Scientist: The target is a DsrE family protein from Chloroflexota, and the binder is an antibody Fv.

Target sequence: MGQVMIHLSRGKEDVERATLAFVVANAGLTAGQDSTILLTLDAVWLATQGYTDGMQASDFAPLSNVISGFIANGGKVWVCGACAKPRAIDASHLIEGATMVGAVAAVEALVGGAQTLSF

Starting binder: VH: QVQLQQSGPRLVRPSQTLSLTCAISGDSGSNKTRIISWIRQSPSRGLEWLGRTLVTDSISNYYAVSVKSRITVNPDTSRNQFTLQLNSVTPEDTALYYCARREIGIDLSLYFDYWGQGTLVTVSS VL: QSALTQPASVSGSPGQSITISCTGTSSDIGRYDFVSWYQQHPDKAPKVLLYDVSSRASGVSSRFSGSKSGNTASLTISGLQAEDQADYHCSSYAKNNEIVFGGGTKLTVL

Computed backbone of the complex, before any changes:
């Protein structure tokens, strides 16, 4: 049984890419897999309270709905701590269901057999 | 055709544990139930969501804050059964209890497409 | 106490249209587009009518439609029929990762 890890490094600069990353992460849950999305660089903002308000790519649901749906379906949102720190983001700024992690957690998941796609 | 069959006692004494089982059939293959919820209904509070169990490569429970100190759901995935336990019950726990399946689809919808028949549980001395 | 507020009852005559409101907060209906509506006949389990605010479940008549504005969602039943007499419940996803329901509305067809 596998684990899916989706990596997303783009935020508001590419709303369609960010949206698709969460859609693909949710498909992992639909397929019966544990599913995690790892946010790095400017994508870490997507997991902060209120940031995604009003963000919507053409022909997709609003990004806040897509993220919330992923979390509601049991998806895990991992926020790169090394990326959050320079942006002055700490755990108190995160949406419910998002977790601050270090690089070791991502490496351990990959060594443990997680399959990944990067966006 | 997915069916949810509920079982369990209808009368429970205060301070004891309420225990109900939900058995799911008709969802083999790609249609396996991955999220099951327990929902109860009373005249005073209407429908009340108690929690859900997610079954993937692992098992994850998430419970409503109002009951999370007293609730446990025990899955038996080999029999496709889910058992609700609610500890330390009071008469306020008297309700019609439902299990319900939540759809997980690519469209990220959050609704209950199949419901059990309901089990009326009375908590009284 | 339900998290979402519905009128306790509404009534209408056959052929008319009625609307049932469901009011929440900026932490549920106002935040997400995950509003569902359920019809419940006496002694029956609820049955989904609408999801995602306005999407009809399979087999549900086009007489049922949904919308929302701000913190309030609405169910509209057009061409009211006797079999529409039932209880109607709204639900929404909430910010604390819970599902919340309205108190229910009893529809009487006169």
């Amino acid at each position: 049984m596998g684990q899916v890890m989706i990596h997303l490094s783009r935020g508001k600069e590419d709303v369609e890419r960010a949206t698709l990353a969460f859609v693909v992460a949710n498909a992992g849950l639909t397929a019966g897999q544990d599913s995690t999305i790892l946010l790095t660089l400017d994508a870490v903002w997507l997991a902060t309270q209120g940031y995604t308000d009003g963000m919507q790519a053409s022909d997709f649901a609003p990004l806040s709905n897509v993220i919330s749906g992923f979390i509601a379906n049991g998806g895990k949102v991992w926020v790169c701590g090394a990326c959050a720190k320079p942006r002055a983001i700490d755990a108190s700024h995160l949406i419910e269901g998002a977790t601050m992690v270090g690089a070791v957690a991502a490496v351990e998941a990959l060594v443990g057999g997680a399959q990944t796609l990067s966006f | 055709q997915v069916q949810l069959q509920q079982s369990g006692p209808r009368l429970v004494r205060p301070s004891q544990t309420l225990s109900l089982t939900c058995a799911i059939s008709g969802d083999s293959g790609s249609n396996k139930t991955r999220i099951i919820s327990w929902i109860r209904q009373s005249p005073s509070r209407g429908l009340e969501w108690l929690g859900r169990t997610l079954v993937t490569d692992s098992i994850s429970n998430y419970y409503a804050v109002s009951v999370k100190s007293r609730i446990t759901v025990n899955p038996d995935t080999s029999r496709n059964q889910f058992t609700l336990q609610l500890n330390s019950v009071t008469p306020e726990d008297t309700a019609l209890y439902y299990c319900a399946r939540r759809e997980i689809g690519i469209d990220l919808s959050l609704y209950f497409d199949y419901w059990g028949q309901g089990t009326l549980v009375t908590v009284s001395s | 106490q339900s998290a979402l507020t519905q009128p306790a009852s509404v009534s209408g005559s056959p052929g008319q249209s009625i609307t049932i409101s469901c009011t929440g907060t900026s932490s549920d209906i106002g935040r997400y587009d995950f509003v569902s509506w359920y019809q419940q006949h006496p002694d029956k389990a609820p049955k989904v009518l609408l999801y995602d605010v306005s999407s009809r479940a399979s087999g549900v008549s086009s007489r049922f439609s949904g919308s929302k504005s701000g913190n309030t969602a609405s169910l509209t039943i057009s061409g009211l029929q006797a079999e529409d007499q039932a209880d109607y419940h709204c639900s929404s996803y909430a910010k604390n990762n819970e599902i919340v329901f309205g108190g229910g509305t009893k529809l009487t067809v006169l």

Where is the site?

Colleague: It covers the helical surface at target N26 to A31 and S64 to N73, nearby loop residues such as M1, G32 and E96, and D34 on a strand. Numbering runs sequentially along each chain, with no antibody scheme. All the structures and binding changes here are computed predictions, not measurements. Each step is compared with the parent sequence, the best design so far.

Scientist: What happens with heavy-chain S58Y and light-chain D33N?

Colleague: The modelled interface deteriorates sharply. In the parent sequence, heavy-chain S58 in CDR-H2 hydrogen-bonds to target D34, and light-chain D33 in CDR-L1 to target N65. One mutation adds bulk and the other removes a charge, but the variant cannot be placed reliably on the target, and neither can be singled out.

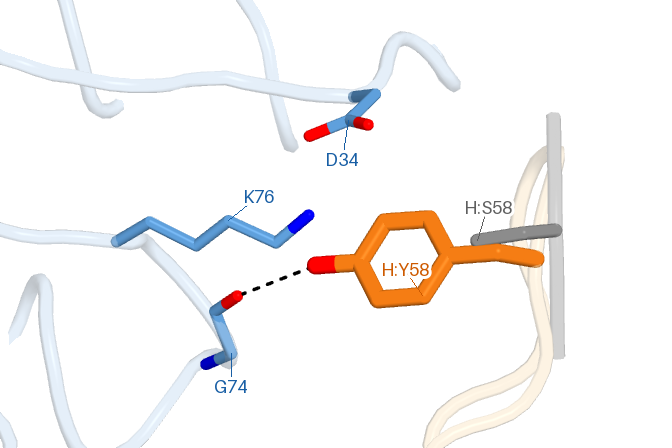
Heavy-chain S58Y, with the old side chain gray, the new one orange, and target D34, G74 and K76 blue. Throughout, dashed lines are the polar contacts of just the one model drawn; the text counts only contacts that most of the models share.

Scientist: And heavy-chain R102Y with I104Q, both in CDR-H3?

Colleague: That pair is predicted to bind far more weakly. Heavy-chain R102 donates a hydrogen bond to the backbone of target A72, while I104 rests against target N73. Tyrosine lacks arginine's charge and flexibility, and glutamine makes a nonpolar contact polar. Either could matter, but there is no trustworthy bound structure to inspect.

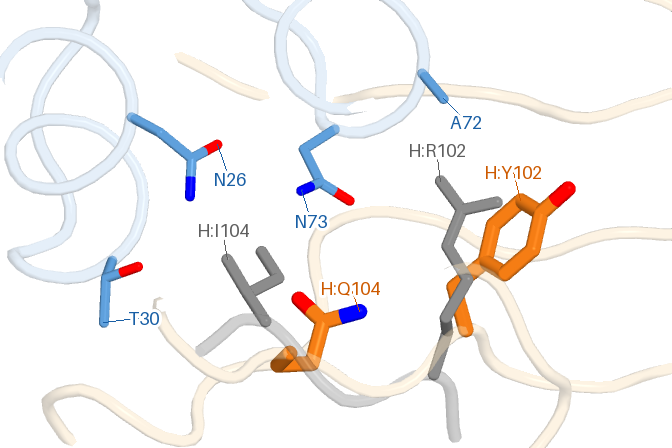
Heavy-chain R102Y and I104Q near target N26, T30, A72 and N73.

Scientist: How about heavy-chain L54N with light-chain N97H?

Colleague: The modelled interface deteriorates greatly. Heavy-chain L54 in CDR-H2 lies against target G74, whereas light-chain N97 in CDR-L3 only grazes target I71, E96 and G97. The variant's placement is too uncertain for contacts to explain the loss.

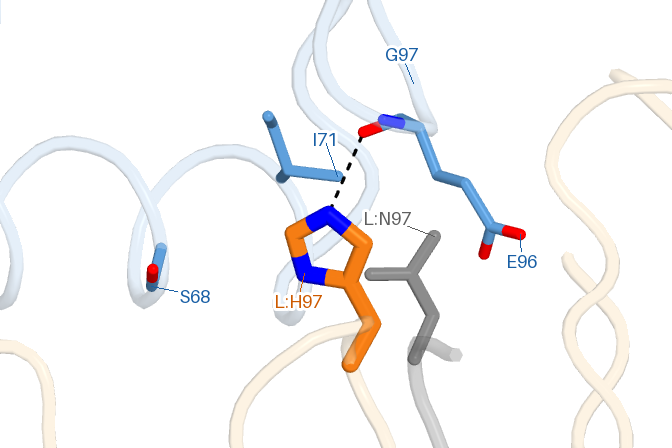
Light-chain N97H near target S68, I71, E96 and G97.

Scientist: What does heavy-chain D57S do?

Colleague: It is predicted to bind more tightly, and becomes the parent sequence. The aspartate in CDR-H2 touches target M1 and shares a backbone hydrogen bond with G32. Serine keeps these and adds hydrogen bonds to the backbone of target G2 and to the backbone and side chain of D34. A small hydroxyl probably suits that acidic neighbour better than another negative charge.

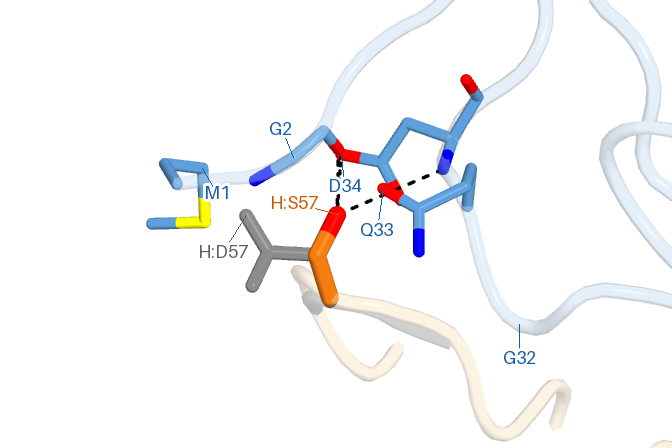
Heavy-chain D57S beside target M1, G2, G32, Q33 and D34.

Scientist: From there, what about heavy-chain S58K and R102L?

Colleague: Binding is predicted to be much weaker. The parent sequence uses these positions to hydrogen-bond to target D34 and the backbone of A72. Lysine could in principle pair with aspartate, while leucine's side chain cannot hydrogen-bond at all. With no dependable arrangement for the variant, their separate effects stay unknown.

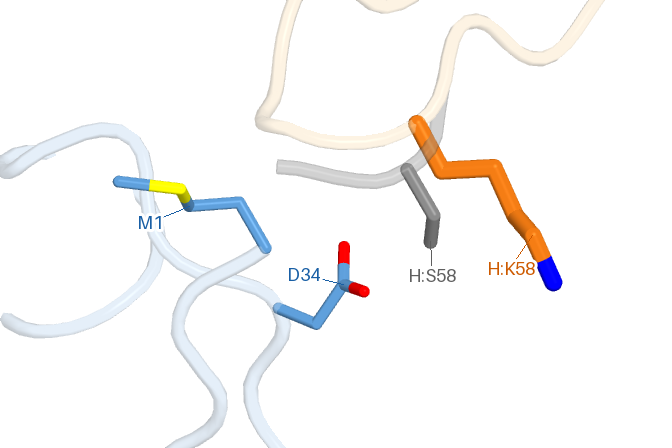
Heavy-chain S58K beside target M1 and D34.

Scientist: And heavy-chain I35V with S57R?

Colleague: The modelled interface deteriorates. In CDR-H1, the shorter valine scarcely reaches target N73, where isoleucine sits snugly. Arginine keeps contact with target G2 and the backbone bond to G32, but loses serine's hydrogen bonds to G2 and D34 and its contact with M1. Both mutations may contribute.

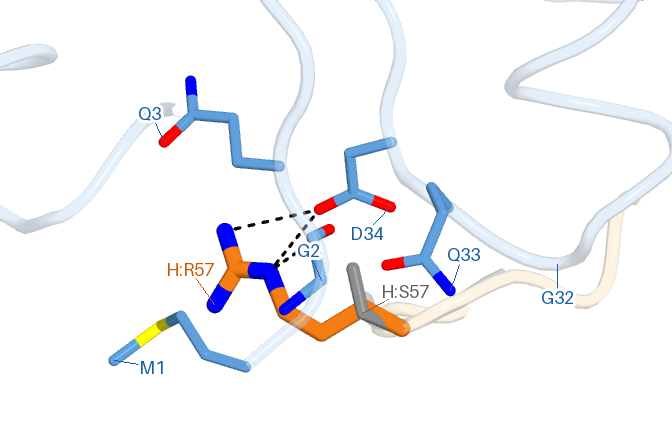
Heavy-chain S57R with target M1 to Q3 and G32 to D34.

Scientist: What comes of heavy-chain T56H plus S57H?

Colleague: This step is predicted to bind far more weakly. Heavy-chain T56 lies against target L29 and G32 to D34 and, like S57, hydrogen-bonds to D34. Adjacent rings may crowd a spot that holds small hydroxyl side chains, though the variant yields no reliable complex to check.

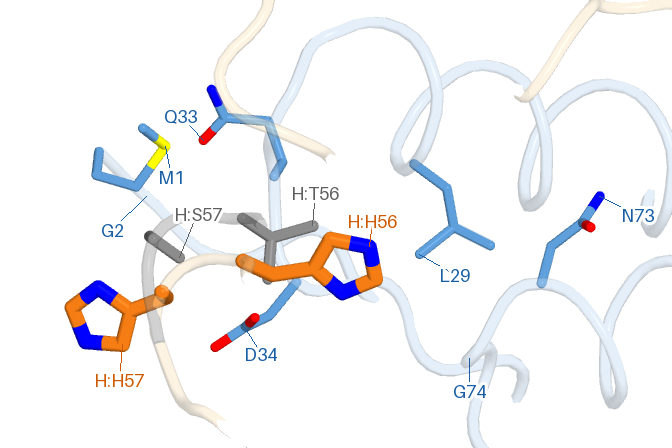
Heavy-chain T56H and S57H near target M1, G2, L29, D34 and N73.

Scientist: What about heavy-chain S58H alone?

Colleague: It is predicted to bind more weakly. Serine hydrogen-bonds to target D34 through both its backbone and its side chain. Histidine still touches and hydrogen-bonds to D34, but the backbone bond is gone. Perhaps a small residue lets the loop approach more closely, which would also fit the tyrosine and lysine variants.

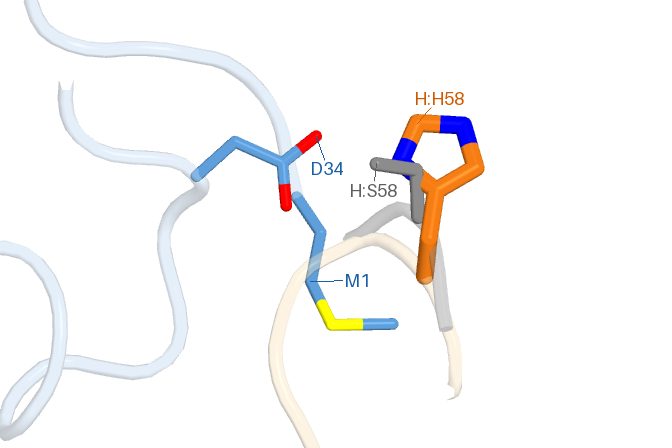
Heavy-chain S58H beside target M1 and D34.

Scientist: How do heavy-chain T56R and G105T fare?

Colleague: The modelled interface improves, and both mutations join the parent sequence. Arginine replaces threonine's hydrogen bond to target D34 with a salt bridge and reaches the backbone of target N73. In CDR-H3, T105 keeps glycine's backbone bond to target N26. Heavy-chain K32 now meets target G32, and heavy-chain I104 meets target L29 and T30. Meanwhile, heavy-chain L54 leaves target G74, and heavy-chain S57 loses its bonds to the target's G32 and D34 backbone. Arginine's reach and charge offer a plausible explanation, but this step cannot apportion the gain.

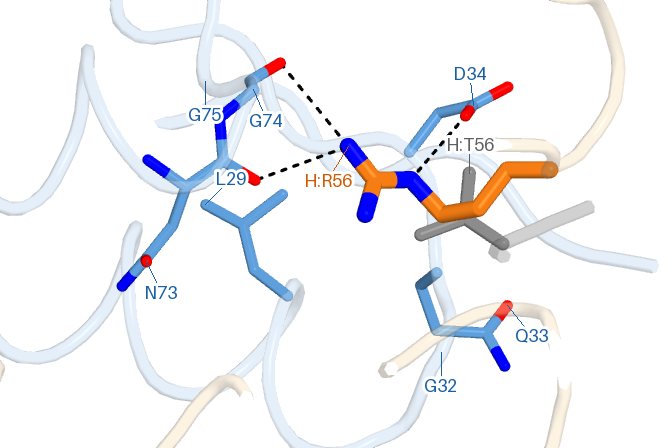
Heavy-chain T56R among target L29, G32, Q33, D34 and N73.

Scientist: What does heavy-chain L110K do?

Colleague: The modelled interface deteriorates severely. Like leucine, this CDR-H3 lysine touches target A72, and it adds a hydrogen bond to S68. Other contacts shift, with heavy-chain I35 losing target N73. The new bond probably cannot repay the cost of drawing a charged group out of water.

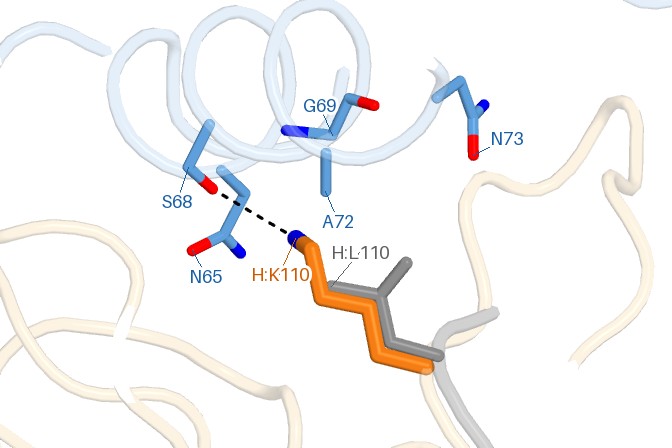
Heavy-chain L110K facing target N65, S68, G69, A72 and N73.

Scientist: And heavy-chain L108E with light-chain N96H?

Colleague: Much weaker binding is predicted. Heavy-chain L108 in CDR-H3 nestles among target N26, V66 and G69. Glutamate gains a hydrogen bond to N26, but loses G69 and brings a charge beside nonpolar V66, which is probably costly. Light-chain position 96 only brushes target E96 either way, though its share cannot be excluded.

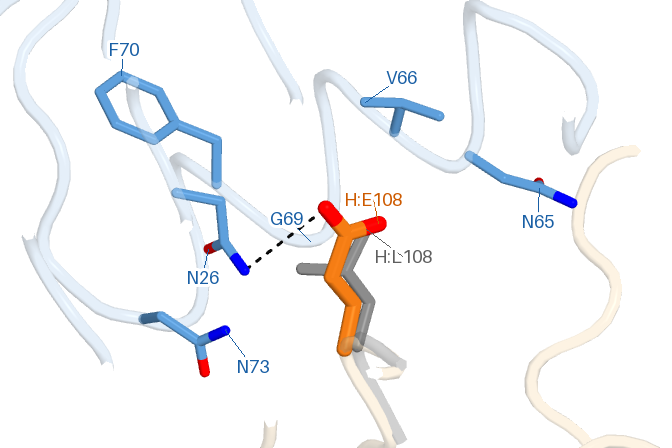
Heavy-chain L108E near target N26, V66, G69 and F70.

Scientist: What about heavy-chain K32H with light-chain R31G?

Colleague: Together they are predicted to bind more tightly, so both carry forward. In CDR-H1, histidine keeps lysine's contact with target G32 and adds M1. In CDR-L1, glycine gives up arginine's salt bridge to target D53 and merely skims S64 and N65. Heavy-chain R56 also trades its packing against target Q33 for M1 and L29, hydrogen-bonding to the L29 backbone. A better overall fit may outweigh the lost salt bridge, but neither mutation is tested alone.

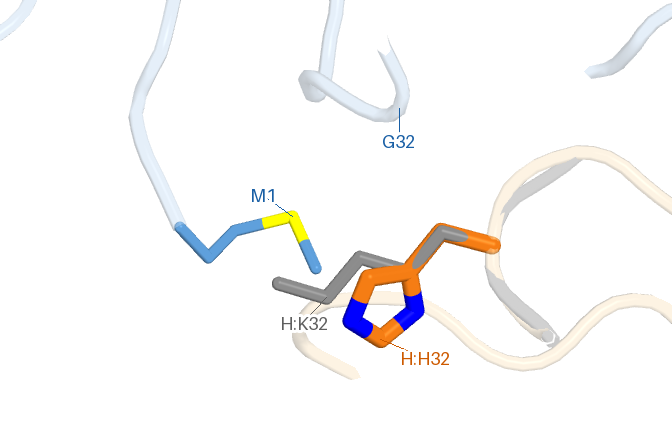
Heavy-chain K32H beside target M1 and G32.

Scientist: How does light-chain F34T turn out?

Colleague: There is a large deterioration in the modelled interface. This CDR-L1 phenylalanine covers target N65 and G69, while threonine makes no lasting contact. Heavy-chain R56 also loses target L29. Glycine leaves a flat patch on a helix, which a broad ring probably covers better than a short side chain.

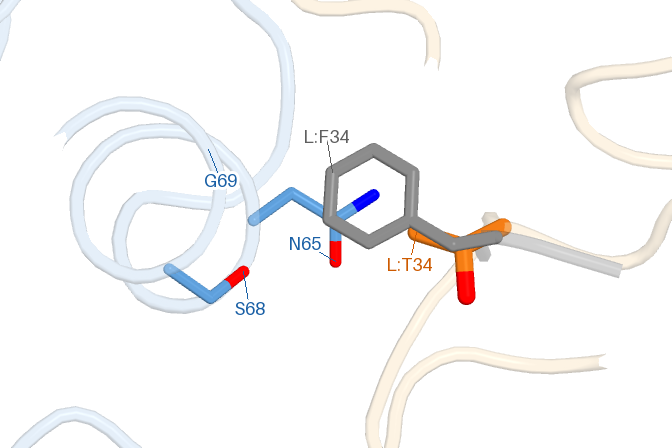
Light-chain F34T facing target N65, S68 and G69.

Scientist: And heavy-chain L110H with light-chain N97M?

Colleague: The variant is predicted to bind far more weakly. Histidine only grazes target S68, G69 and A72, losing leucine's firm contact with A72. In the current parent sequence, light-chain N97 hydrogen-bonds to the backbone of target E96; methionine leans on I71 and E96 without that bond. Heavy-chain H32, T33 and I35 also lose contacts, and either mutation could be responsible.

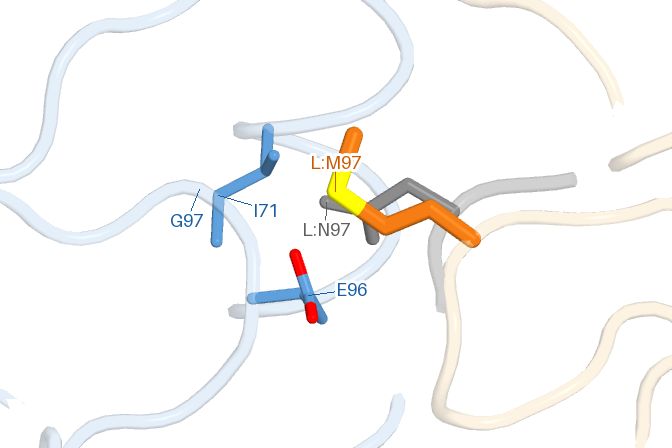
Light-chain N97M near target I71, E96 and G97.

Scientist: What happens with heavy-chain R56Y?

Colleague: The modelled interface deteriorates steeply. Arginine here lies along target M1, L29 and D34 and hydrogen-bonds to the backbones of L29, Q33 and N73. Tyrosine retains only a faint touch on M1. Heavy-chain S57 loses its bond to target D34, although heavy-chain R52 gains one to the backbone of target I71. A rigid ring seems unable to replace a flexible arm rich in hydrogen-bond donors.

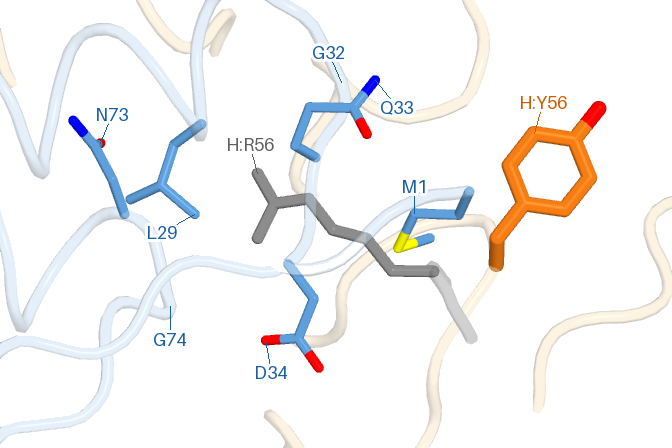
Heavy-chain R56Y among target M1, L29, Q33, D34 and N73.

Scientist: What about light-chain Y32A?

Colleague: This mutation is predicted to weaken binding. The CDR-L1 tyrosine rests on target S64 and S68, whereas alanine just brushes N65. Heavy-chain R56 loses its bonds to target L29 and Q33, and heavy-chain T105 its bond to target N26, suggesting that the ring helps seat the whole Fv.

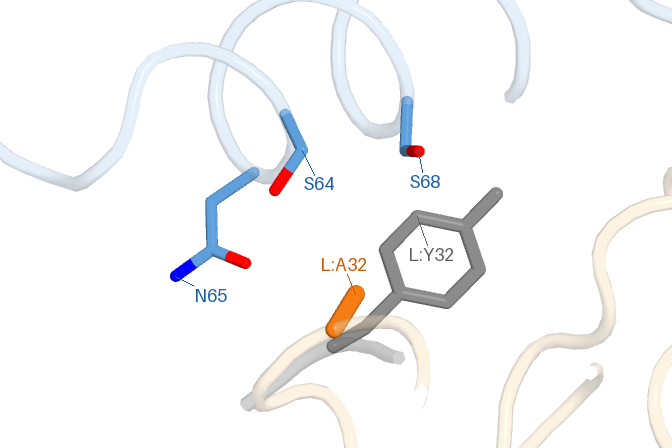
Light-chain Y32A facing target S64, N65 and S68.

Scientist: And light-chain F34L?

Colleague: It is predicted to bind much more weakly. Leucine keeps phenylalanine's contact with target N65 but not G69. Light-chain D33 loses its hydrogen bond to target N65, and heavy-chain R56 loses target L29. Taken with the threonine variant, this suggests that the ring's size and shape matter, beyond simply being hydrophobic.

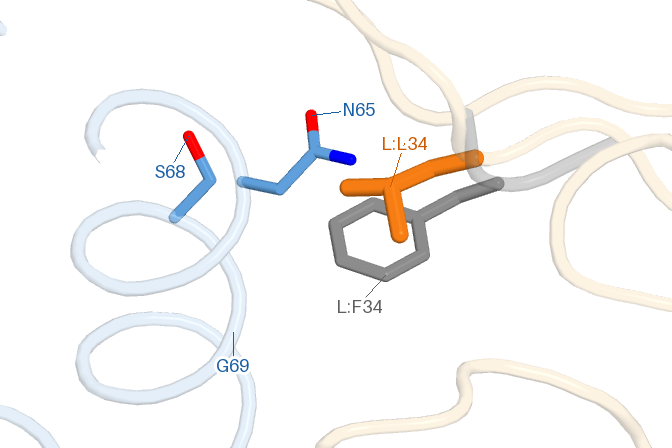
Light-chain F34L facing target N65, S68 and G69.

Scientist: Which design ranks highest overall?

Colleague: The one carrying heavy-chain K32H, T56R, D57S and G105T with light-chain R31G. It is predicted to bind far more tightly than the starting design, and its interface is modelled with confidence.

Final binder: VH: QVQLQQSGPRLVRPSQTLSLTCAISGDSGSNHTRIISWIRQSPSRGLEWLGRTLVRSSISNYYAVSVKSRITVNPDTSRNQFTLQLNSVTPEDTALYYCARREITIDLSLYFDYWGQGTLVTVSS VL: QSALTQPASVSGSPGQSITISCTGTSSDIGGYDFVSWYQQHPDKAPKVLLYDVSSRASGVSSRFSGSKSGNTASLTISGLQAEDQADYHCSSYAKNNEIVFGGGTKLTVL

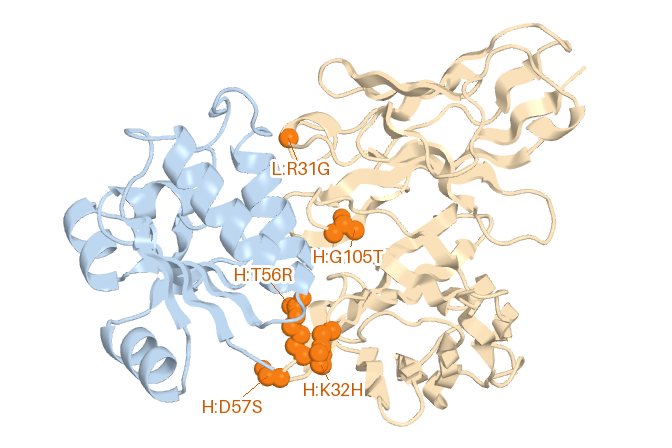
The whole final complex, with the target pale blue, the binder pale orange, and side chains that differ from the start as orange spheres.

Scientist: So what does this target want from a binder?

Colleague: Around target D34 and the nearby backbone, the predictions favor hydrogen-bond donors of suitable size: a long arginine at heavy-chain 56 and small serines at 57 and 58. Along the target helix from S64 to N73, they favor aromatic rings at light-chain 32 and 34 and leucine at heavy-chain 110.

Evidence from paired mutations is less direct, but supports keeping heavy-chain R102 for the backbone of target A72, nonpolar heavy-chain I35, I104 and L108 against the helices, and light-chain D33 and N97 as hydrogen-bond partners. Heavy-chain H32 and T105 and light-chain G31 are likewise favored only in combination.

The predictions argue against an acid at heavy-chain 57, bulky rings at heavy-chain 56 to 58, charges in place of the CDR-H3 leucines, and smaller replacements for the CDR-L1 aromatics. At those leucines, an extra hydrogen bond does not appear to make up for losing a well-fitting nonpolar side chain.